The starting design is a nanobody of 120 residues, set against a PIN family toxin from a toxin-antitoxin system of Thermoactinomycetaceae. Its pose and every effect on binding below are informed guesses from structure prediction, and none has been measured.

Target: MYLSAVVFSPSIKEMIHFILKKPEMTVILTDYILEEVERNMETKWPHKMEKWRDLRMLLFDSEHEYADIDDLKRMDLSSAPIIRDPKDQPVVYFGLLTQPDILITGDKDFQDDHIKEALPVMKPAEFRIKYMG

Starting nanobody: QVQLQESGGGLVQAGGSLRLSCAASGSFSITGGVGWYRQAPGKQRELVAHSVRGGITLYADSVKGRFTISRDNAKNTVYLQMNSLKPEDTAVYYCNAKAPVTDYGREDYWGQGTQVTVSS

The predicted pose of the binder on its target:
Amino acid sequence: MYLSAVVFSPSIKEMIHFILKKPEMTVILTDYILEEVERNMETKWPHKMEKWRDLRMLLFDSEHEYADIDDLKRMDLSSAPIIRDPKDQPVVYFGLLTQPDILITGDKDFQDDHIKEALPVMKPAEFRIKYMG
Amino acid sequence: QVQLQESGGGLVQAGGSLRLSCAASGSFSITGGVGWYRQAPGKQRELVAHSVRGGITLYADSVKGRFTISRDNAKNTVYLQMNSLKPEDTAVYYCNAKAPVTDYGREDYWGQGTQVTVSS
Repeated sequence: MYLSAVVFSPSIKEMIHFILKKPEMTVILTDYILEEVERNMETKWPHKMEKWRDLRMLLFDSEHEYADIDDLKRMDLSSAPIIRDPKDQPVVYFGLLTQPDILITGDKDFQDDHIKEALPVMKPAEFRIKYMG
Repeated sequence: QVQLQESGGGLVQAGGSLRLSCAASGSFSITGGVGWYRQAPGKQRELVAHSVRGGITLYADSVKGRFTISRDNAKNTVYLQMNSLKPEDTAVYYCNAKAPVTDYGREDYWGQGTQVTVSS
């Protein structure tokens, strides 16, 4: 079994460590999502940034899939659903472009019906129950 | 075993039209994500169009308004209608399909490609 995931969650470290241990799973990375996670962590937990940067280095040293966010800039995305928080709109575009099997996020805006119809959204708690149990 | 077969390429004058087809054979269904890529000589393969879940279509800006991706699920076939063709559209066009998520995960399937040549 081979399963790809995009992780857009404050629990990214926990999810990434789990996924990296499973040869049948892979994480899809993009600079935009990693920078948004970093920005949120700097705001809430600035003293943990060194450990986050260590994890980021581990991710890039590990087997992963990478999508270039610059590809979004060359795409017509006008048919994509619009999410309420404009800072999350690139995450929607990234999910549509990369077509992951799972998009892991706890953000409630991703639970709107029009988003869930377009993207395979799963809450972190749901992921823990289904895969980490 | 899954195979994708492109057809419909050829030589056409600038301003002309072509319709590419990608038929999936075997027990494979194209109900997942399916798309068209192209590669010109000396360049990297680039995405042209995706037909993704939820009825959403994505296009490269360079082809917006000129190309249309569509599916016929009953025929297990995806199409790319290419209008107002330009010499810079000259490339080998590849069909790509993703397997549905299963206990086996997913695989990317690629066709062999069909040449499109647009003369000025």

Numbering runs sequentially along each chain, not by an antibody scheme. The binder's CDR2 and neighboring framework lie along the target's Arg74 to Ser79, Leu96 and Gln99, with Lys64 forming a salt bridge to target Asp76. CDR3 reaches target Tyr2 and Asp101. This is the first working design, against which swaps are made and judged.

The first design carries p.Arg53Phe and p.Leu58Val in CDR2. Arg53 rests on target Ala118, Leu119 and Pro120, and Leu58 on target Leu96. It is predicted to bind more weakly and is dropped. No reliable pose emerges, so the cause is unclear, though valine may be too short to replace leucine.

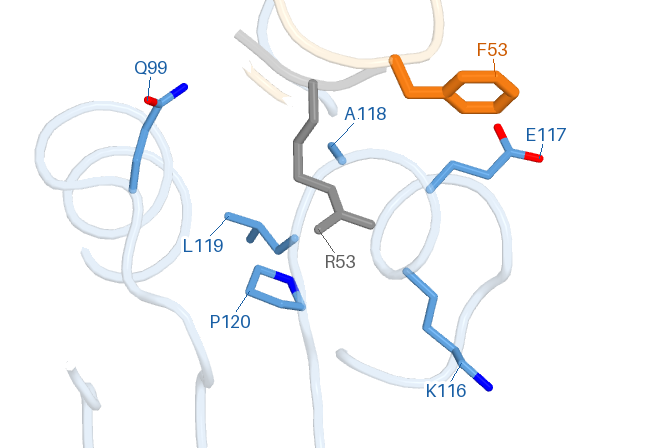
The p.Arg53Phe swap near target Ala118, Leu119 and Pro120, with the old side chain gray, the new one orange and target residues blue. In every panel, a dashed line is a polar contact in that particular model; only those that persist from model to model count as bonds in the text.

Next come p.Gly33Tyr in CDR1 and p.Thr57Ile in CDR2. Gly33 only grazes target Gln99, while the backbone of Thr57 hydrogen-bonds to target Ser79. Predicted binding is tighter, and this becomes the working design. Tyr33 packs against Gln99, plausibly filling space glycine left empty, while Ile57 just brushes Ser79. Binder His50 also gains target Leu97, and binder Asp103 forms a salt bridge with target Lys130.

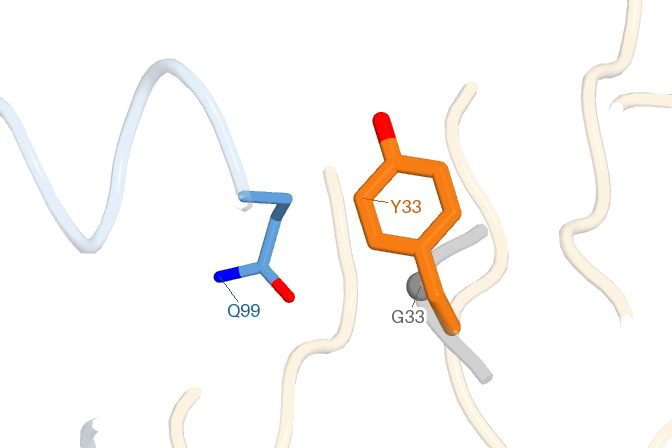
The p.Gly33Tyr swap beside target Gln99.

Of the residues changed by p.Gly32Asp, p.Val52Pro and p.Ala99Ile, only Val52 has a steady contact, with target Gln99. The trio is predicted to bind more tightly and is kept. Pro52 stays on Gln99, and the other two remain off the target. Binder Tyr104 gains target Tyr131, while binder Arg53 lets go of the area around target Ala118. Proline may stiffen CDR2, but its contribution is not isolated.

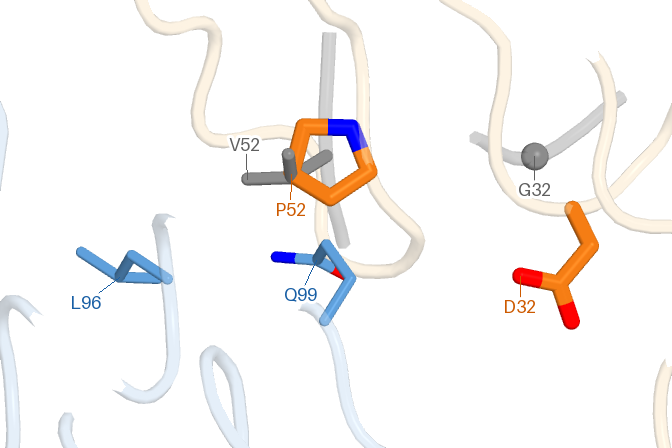
The p.Val52Pro and p.Gly32Asp swaps, with target Leu96 and Gln99.

The swaps p.Ile30Ser and p.Asp108Asn alter two residues with no lasting hold on the target. Weaker binding is predicted, so neither is retained. The new residues make no steady contact either. Binder Ile56 loses target Leu96 while hydrogen bonds appear elsewhere, leaving no clear explanation.

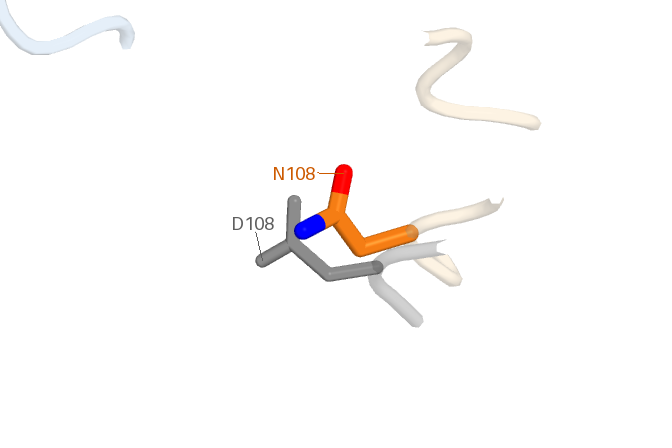
The p.Asp108Asn swap, with no target residue close enough to draw.

In CDR2, p.Leu58Ile is paired with p.Tyr59Phe. Leu58 lies against target Leu77 and Leu96, and Tyr59 hydrogen-bonds to target Asp76, backbone to backbone. This design is predicted to bind far more weakly and is discarded. Phe59 keeps the bond, but Ile58 trades Leu96 for target Met75, and binder Ile56 loses Leu96 too. Uncovering that hydrophobic side chain may be costly, as may removing the tyrosine hydroxyl.

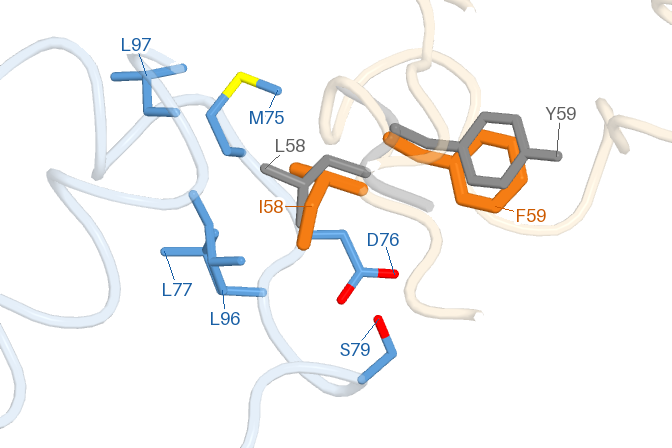
The p.Leu58Ile and p.Tyr59Phe swaps near target Asp76, Leu77 and Leu96.

Another design combines p.Tyr33Ser, p.Pro52Val and p.Arg53Ala. Tyr33 and Pro52 both press on target Gln99, while Arg53 now has no steady partner. Predicted binding is much weaker, and the working design stands. The complex cannot be placed with confidence; stripping the ring from position 33 plausibly leaves Gln99 poorly covered.

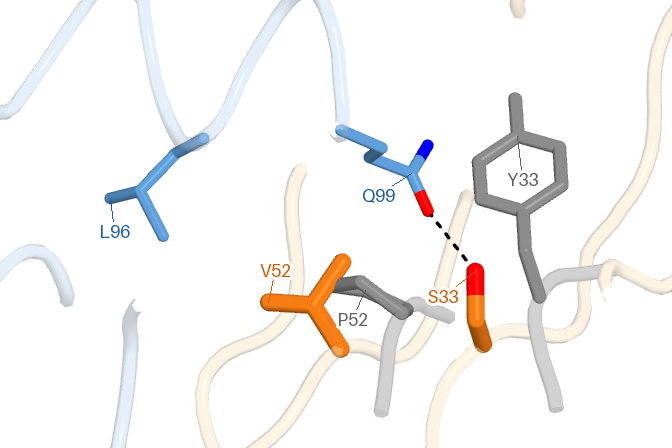
The p.Pro52Val and p.Tyr33Ser swaps near target Leu96 and Gln99.

With p.Thr31Ile and p.Tyr104Pro, the changes fall on a CDR1 residue clear of the target and a CDR3 ring lying on target Leu3 and Tyr131. The pair is predicted to bind more tightly and carries forward. Ile31 stays clear, Pro104 sits on target Leu3 and Ile102, and the backbone of binder Asp103 bonds to target Lys130. A compact, rigid ring may suit this hydrophobic patch.

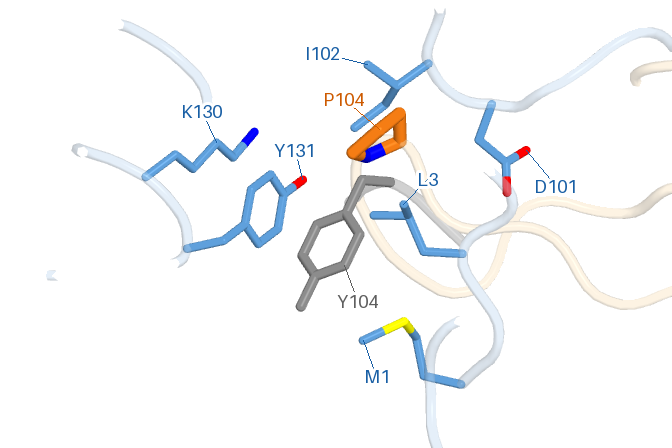
The p.Tyr104Pro swap among target Leu3, Ile102, Lys130 and Tyr131.

The swaps p.Ile56Val and p.Tyr59Leu replace a residue resting on target Ser79 and Pro81 and the backbone partner of target Asp76. The prediction is weaker binding, and both are set aside. Leu59 preserves the bond, but Val56 shifts to target Leu96 and binder His50 loses target Gln99. Valine may lack the reach to cover this surface.

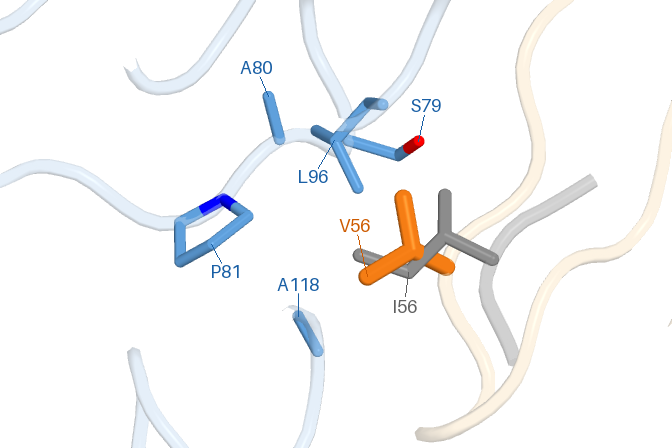
The p.Ile56Val swap near target Ser79, Pro81 and Leu96.

Two tyrosines enter with p.Pro52Tyr and p.Gly105Tyr. Pro52 meets target Gln99, and Gly105 skims target Tyr2 and Asp101. The design is predicted to bind far more weakly and is dropped. Tyr52 adds target Ala118 and Tyr105 lies along target Met1 to Leu3, but binder His50 loses its hold on target Leu96 and Leu97. The added bulk may push CDR2 out of place.

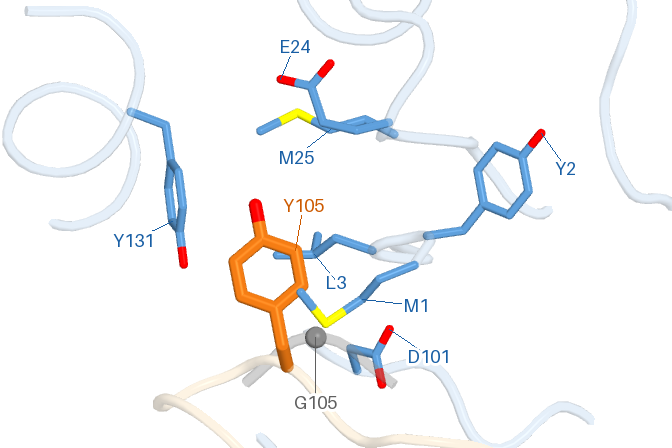
The p.Gly105Tyr swap near target Met1, Tyr2, Leu3 and Asp101.

Next, p.Tyr59Asn accompanies p.Arg106His. Tyr59 pairs with target Asp76, while Arg106 bonds to the backbones of target Tyr2 and Gln99 and forms a salt bridge with target Asp101. Much weaker binding is predicted, and neither swap stays. Asn59 keeps its backbone bond, but His106 holds only Asp101. Histidine, shorter and mostly neutral, probably cannot sustain arginine's network.

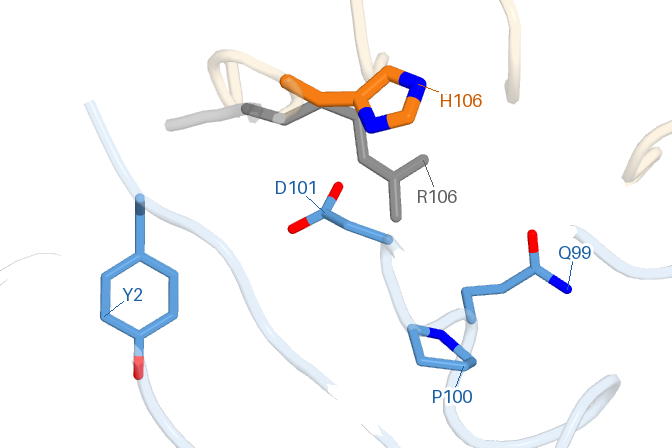
The p.Arg106His swap near target Tyr2, Gln99 and Asp101.

The following design brings together p.His50Asn, p.Tyr59Ser and p.Pro104Tyr. His50 bonds to the backbone of target Leu96 and leans on target Leu97 and Gln99; Tyr59 pairs with target Asp76; Pro104 covers target Leu3 and Ile102. It is predicted to bind far more weakly and is discarded. Asn50 hardly reaches Leu96, Tyr104 lies on target Tyr131 instead, and binder Lys64 loses its salt bridge, although Ser59 keeps the backbone bond. These losses probably add up.

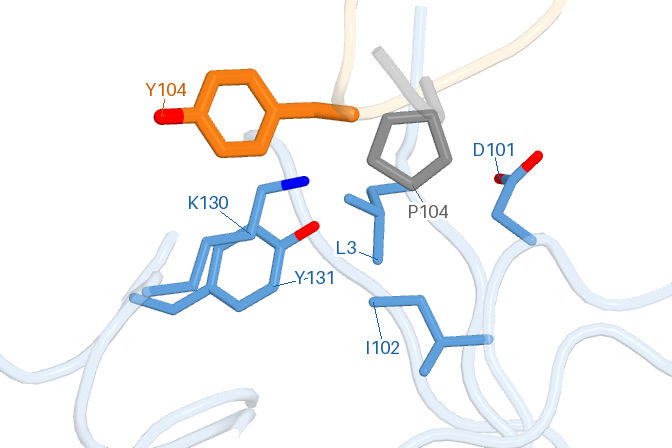
The p.Pro104Tyr swap near target Leu3, Ile102 and Tyr131.

The set p.Leu58Arg, p.Tyr59Gly and p.Arg106Trp changes the residues holding target Leu77 and Leu96, Asp76, and Asp101, respectively. Predicted binding weakens sharply, so the working design is unchanged. No dependable pose is found. Placing a charge against leucines while removing one beside an aspartate is a likely cause.

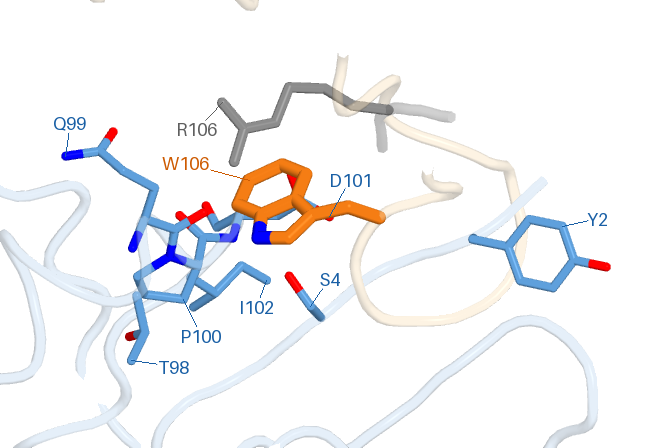
The p.Arg106Trp swap, laid onto the earlier design's pose, near target Tyr2, Gln99 and Asp101.

Two acidic groups leave CDR3 with p.Asp103Ser and p.Asp108Asn. Asp103 bonds through its backbone to target Lys130, and Asp108 has no steady contact. This version is predicted to bind more tightly and becomes the working design. Ser103 keeps the bond and Asn108 stays off the target, so the contacts do not explain the gain. Less negative charge near target Asp101 may help, though Asn108 also appeared in a weaker design with Ser30.

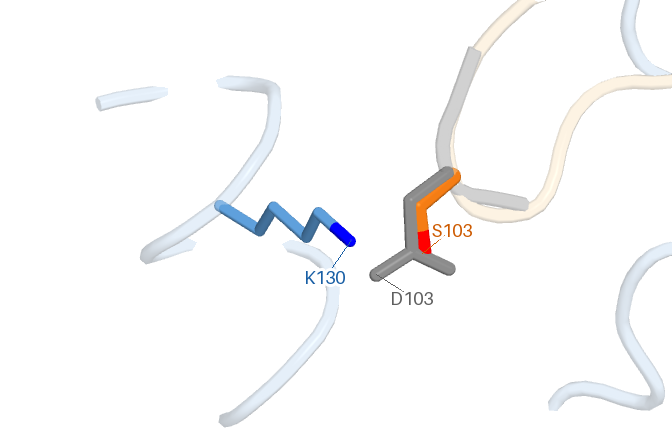
The p.Asp103Ser swap beside target Lys130.

Then come p.Tyr59Trp, p.Gly105Leu and p.Glu107Asp. Tyr59 pairs with target Asp76, Gly105 skims target Tyr2 and Asp101, and Glu107 brushes Tyr2. The prediction is far weaker binding, and all three are dropped. The pose is too uncertain to read, but larger side chains at 59 and 105 may not fit.

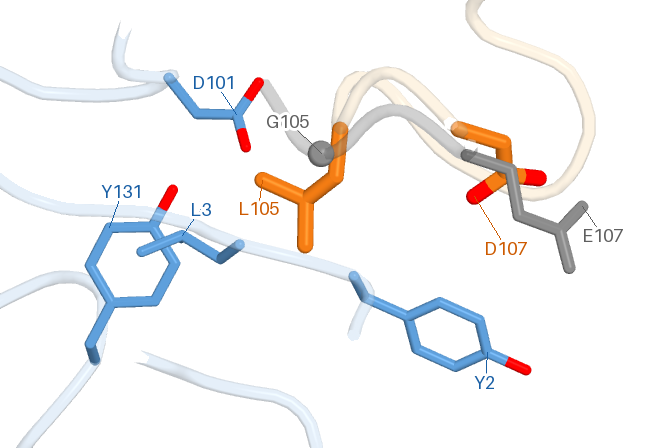
The p.Gly105Leu and p.Glu107Asp swaps near target Tyr2, Leu3 and Asp101.

The swaps p.Tyr33Phe and p.Ile56Leu remove a hydroxyl from the ring on target Gln99 and reshape the side chain covering target Ser79, Pro81 and Leu96. The design is predicted to bind much more weakly and is set aside. No trustworthy pose remains, suggesting that at least one site needs more than a similar residue.

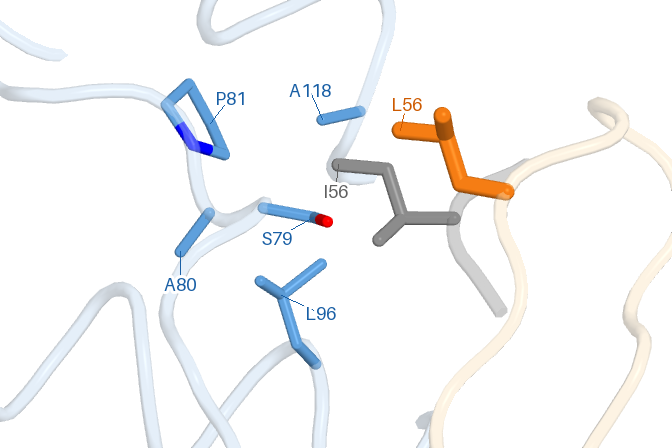
The p.Ile56Leu swap, laid onto the earlier design's pose, near target Ser79, Pro81 and Leu96.

In p.Tyr59Val with p.Arg106Gln, the replaced residues are the backbone partner of target Asp76 and the arginine bonded to target Tyr2, Gln99, Pro100 and Asp101. Predicted binding is far weaker, and neither is adopted. The complex has no reliable placement. Glutamine can donate hydrogen bonds but cannot form a salt bridge, which may contribute.

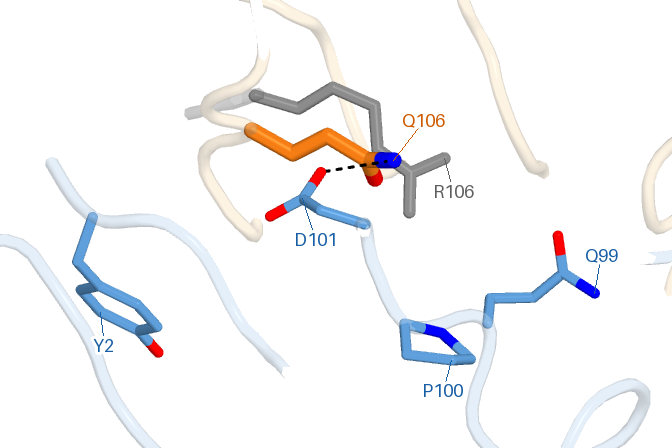
The p.Arg106Gln swap near target Tyr2, Gln99, Pro100 and Asp101.

Two glutamates arrive with p.Ser103Glu and p.Gly105Glu. Ser103 bonds to target Lys130, and Gly105 lightly touches target Tyr2 and Asp101. This design is predicted to bind more weakly and is not kept. Glu103 retains the backbone bond and Glu105 meets target Leu3, but binder Pro104 loses Leu3 and Asp101. Crowding or repulsion from Asp101 could be responsible.

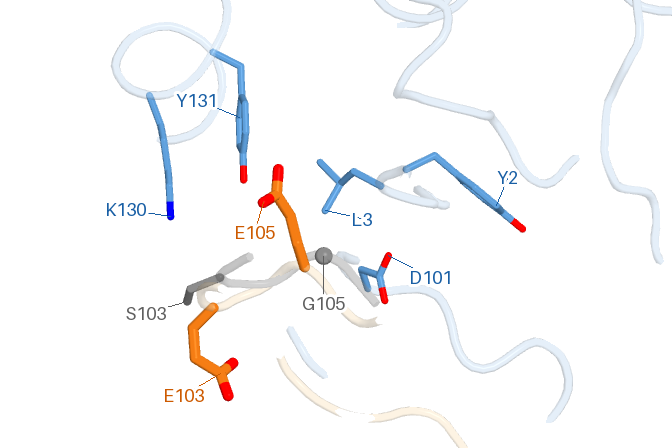
The p.Gly105Glu and p.Ser103Glu swaps near target Leu3, Asp101 and Lys130.

The pair p.Tyr33Arg and p.Tyr59Asp puts charges in place of the tyrosines at target Gln99 and Asp76. Much weaker binding is predicted, and the working design stands. No convincing pose forms. Arginine may cover Gln99 poorly, and Asp59 could be repelled by Asp76.

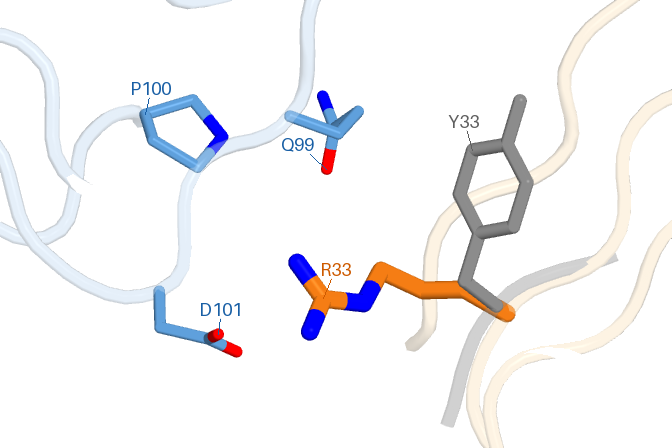
The p.Tyr33Arg swap, laid onto the earlier design's pose, near target Gln99, Pro100 and Asp101.

The best design overall carries p.Thr31Ile, p.Gly32Asp, p.Gly33Tyr, p.Val52Pro, p.Thr57Ile, p.Ala99Ile, p.Asp103Ser, p.Tyr104Pro and p.Asp108Asn. It is predicted to bind far more tightly than the start, with a confidently modelled interface.

Final nanobody: QVQLQESGGGLVQAGGSLRLSCAASGSFSIIDYVGWYRQAPGKQRELVAHSPRGGIILYADSVKGRFTISRDNAKNTVYLQMNSLKPEDTAVYYCNAKIPVTSPGRENYWGQGTQVTVSS

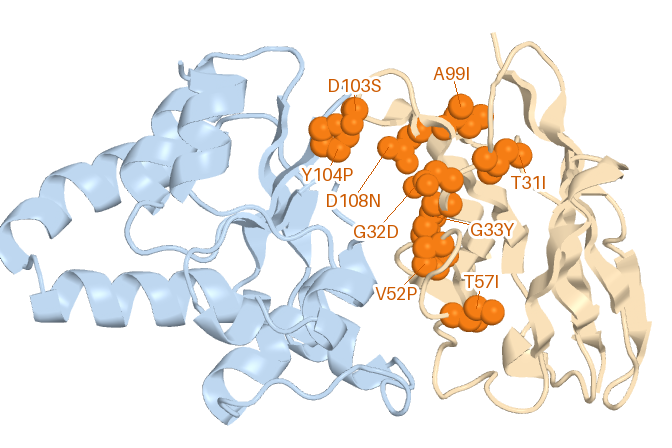
The whole final complex, with the target pale blue, the binder pale orange and side chains that differ from the start as orange spheres.

The predictions favor a binder that surrounds target Gln99 with Tyr33, His50 and Pro52, and covers target Leu77, Pro81 and Leu96 with the hydrophobic Ile56 and Leu58. Along target Arg74 to Asp76, they favor Leu47 packing, backbone bonds from Tyr59 and Asp61, and a positive Lys64. In CDR3, they favor a small neutral residue at 103, proline against target Leu3 and Ile102, glycine at 105, and a long, positive Arg106 reaching target Asp101.

They disfavor bulk at binder positions 52 and 105, added acid at 103 and 105, and replacing Arg106 or even subtly reshaping Ile56 and Leu58. Every design lacking Tyr59 is predicted to bind more weakly, even when its backbone bond survives. Because swaps always came in groups, these preferences are inferences from combinations.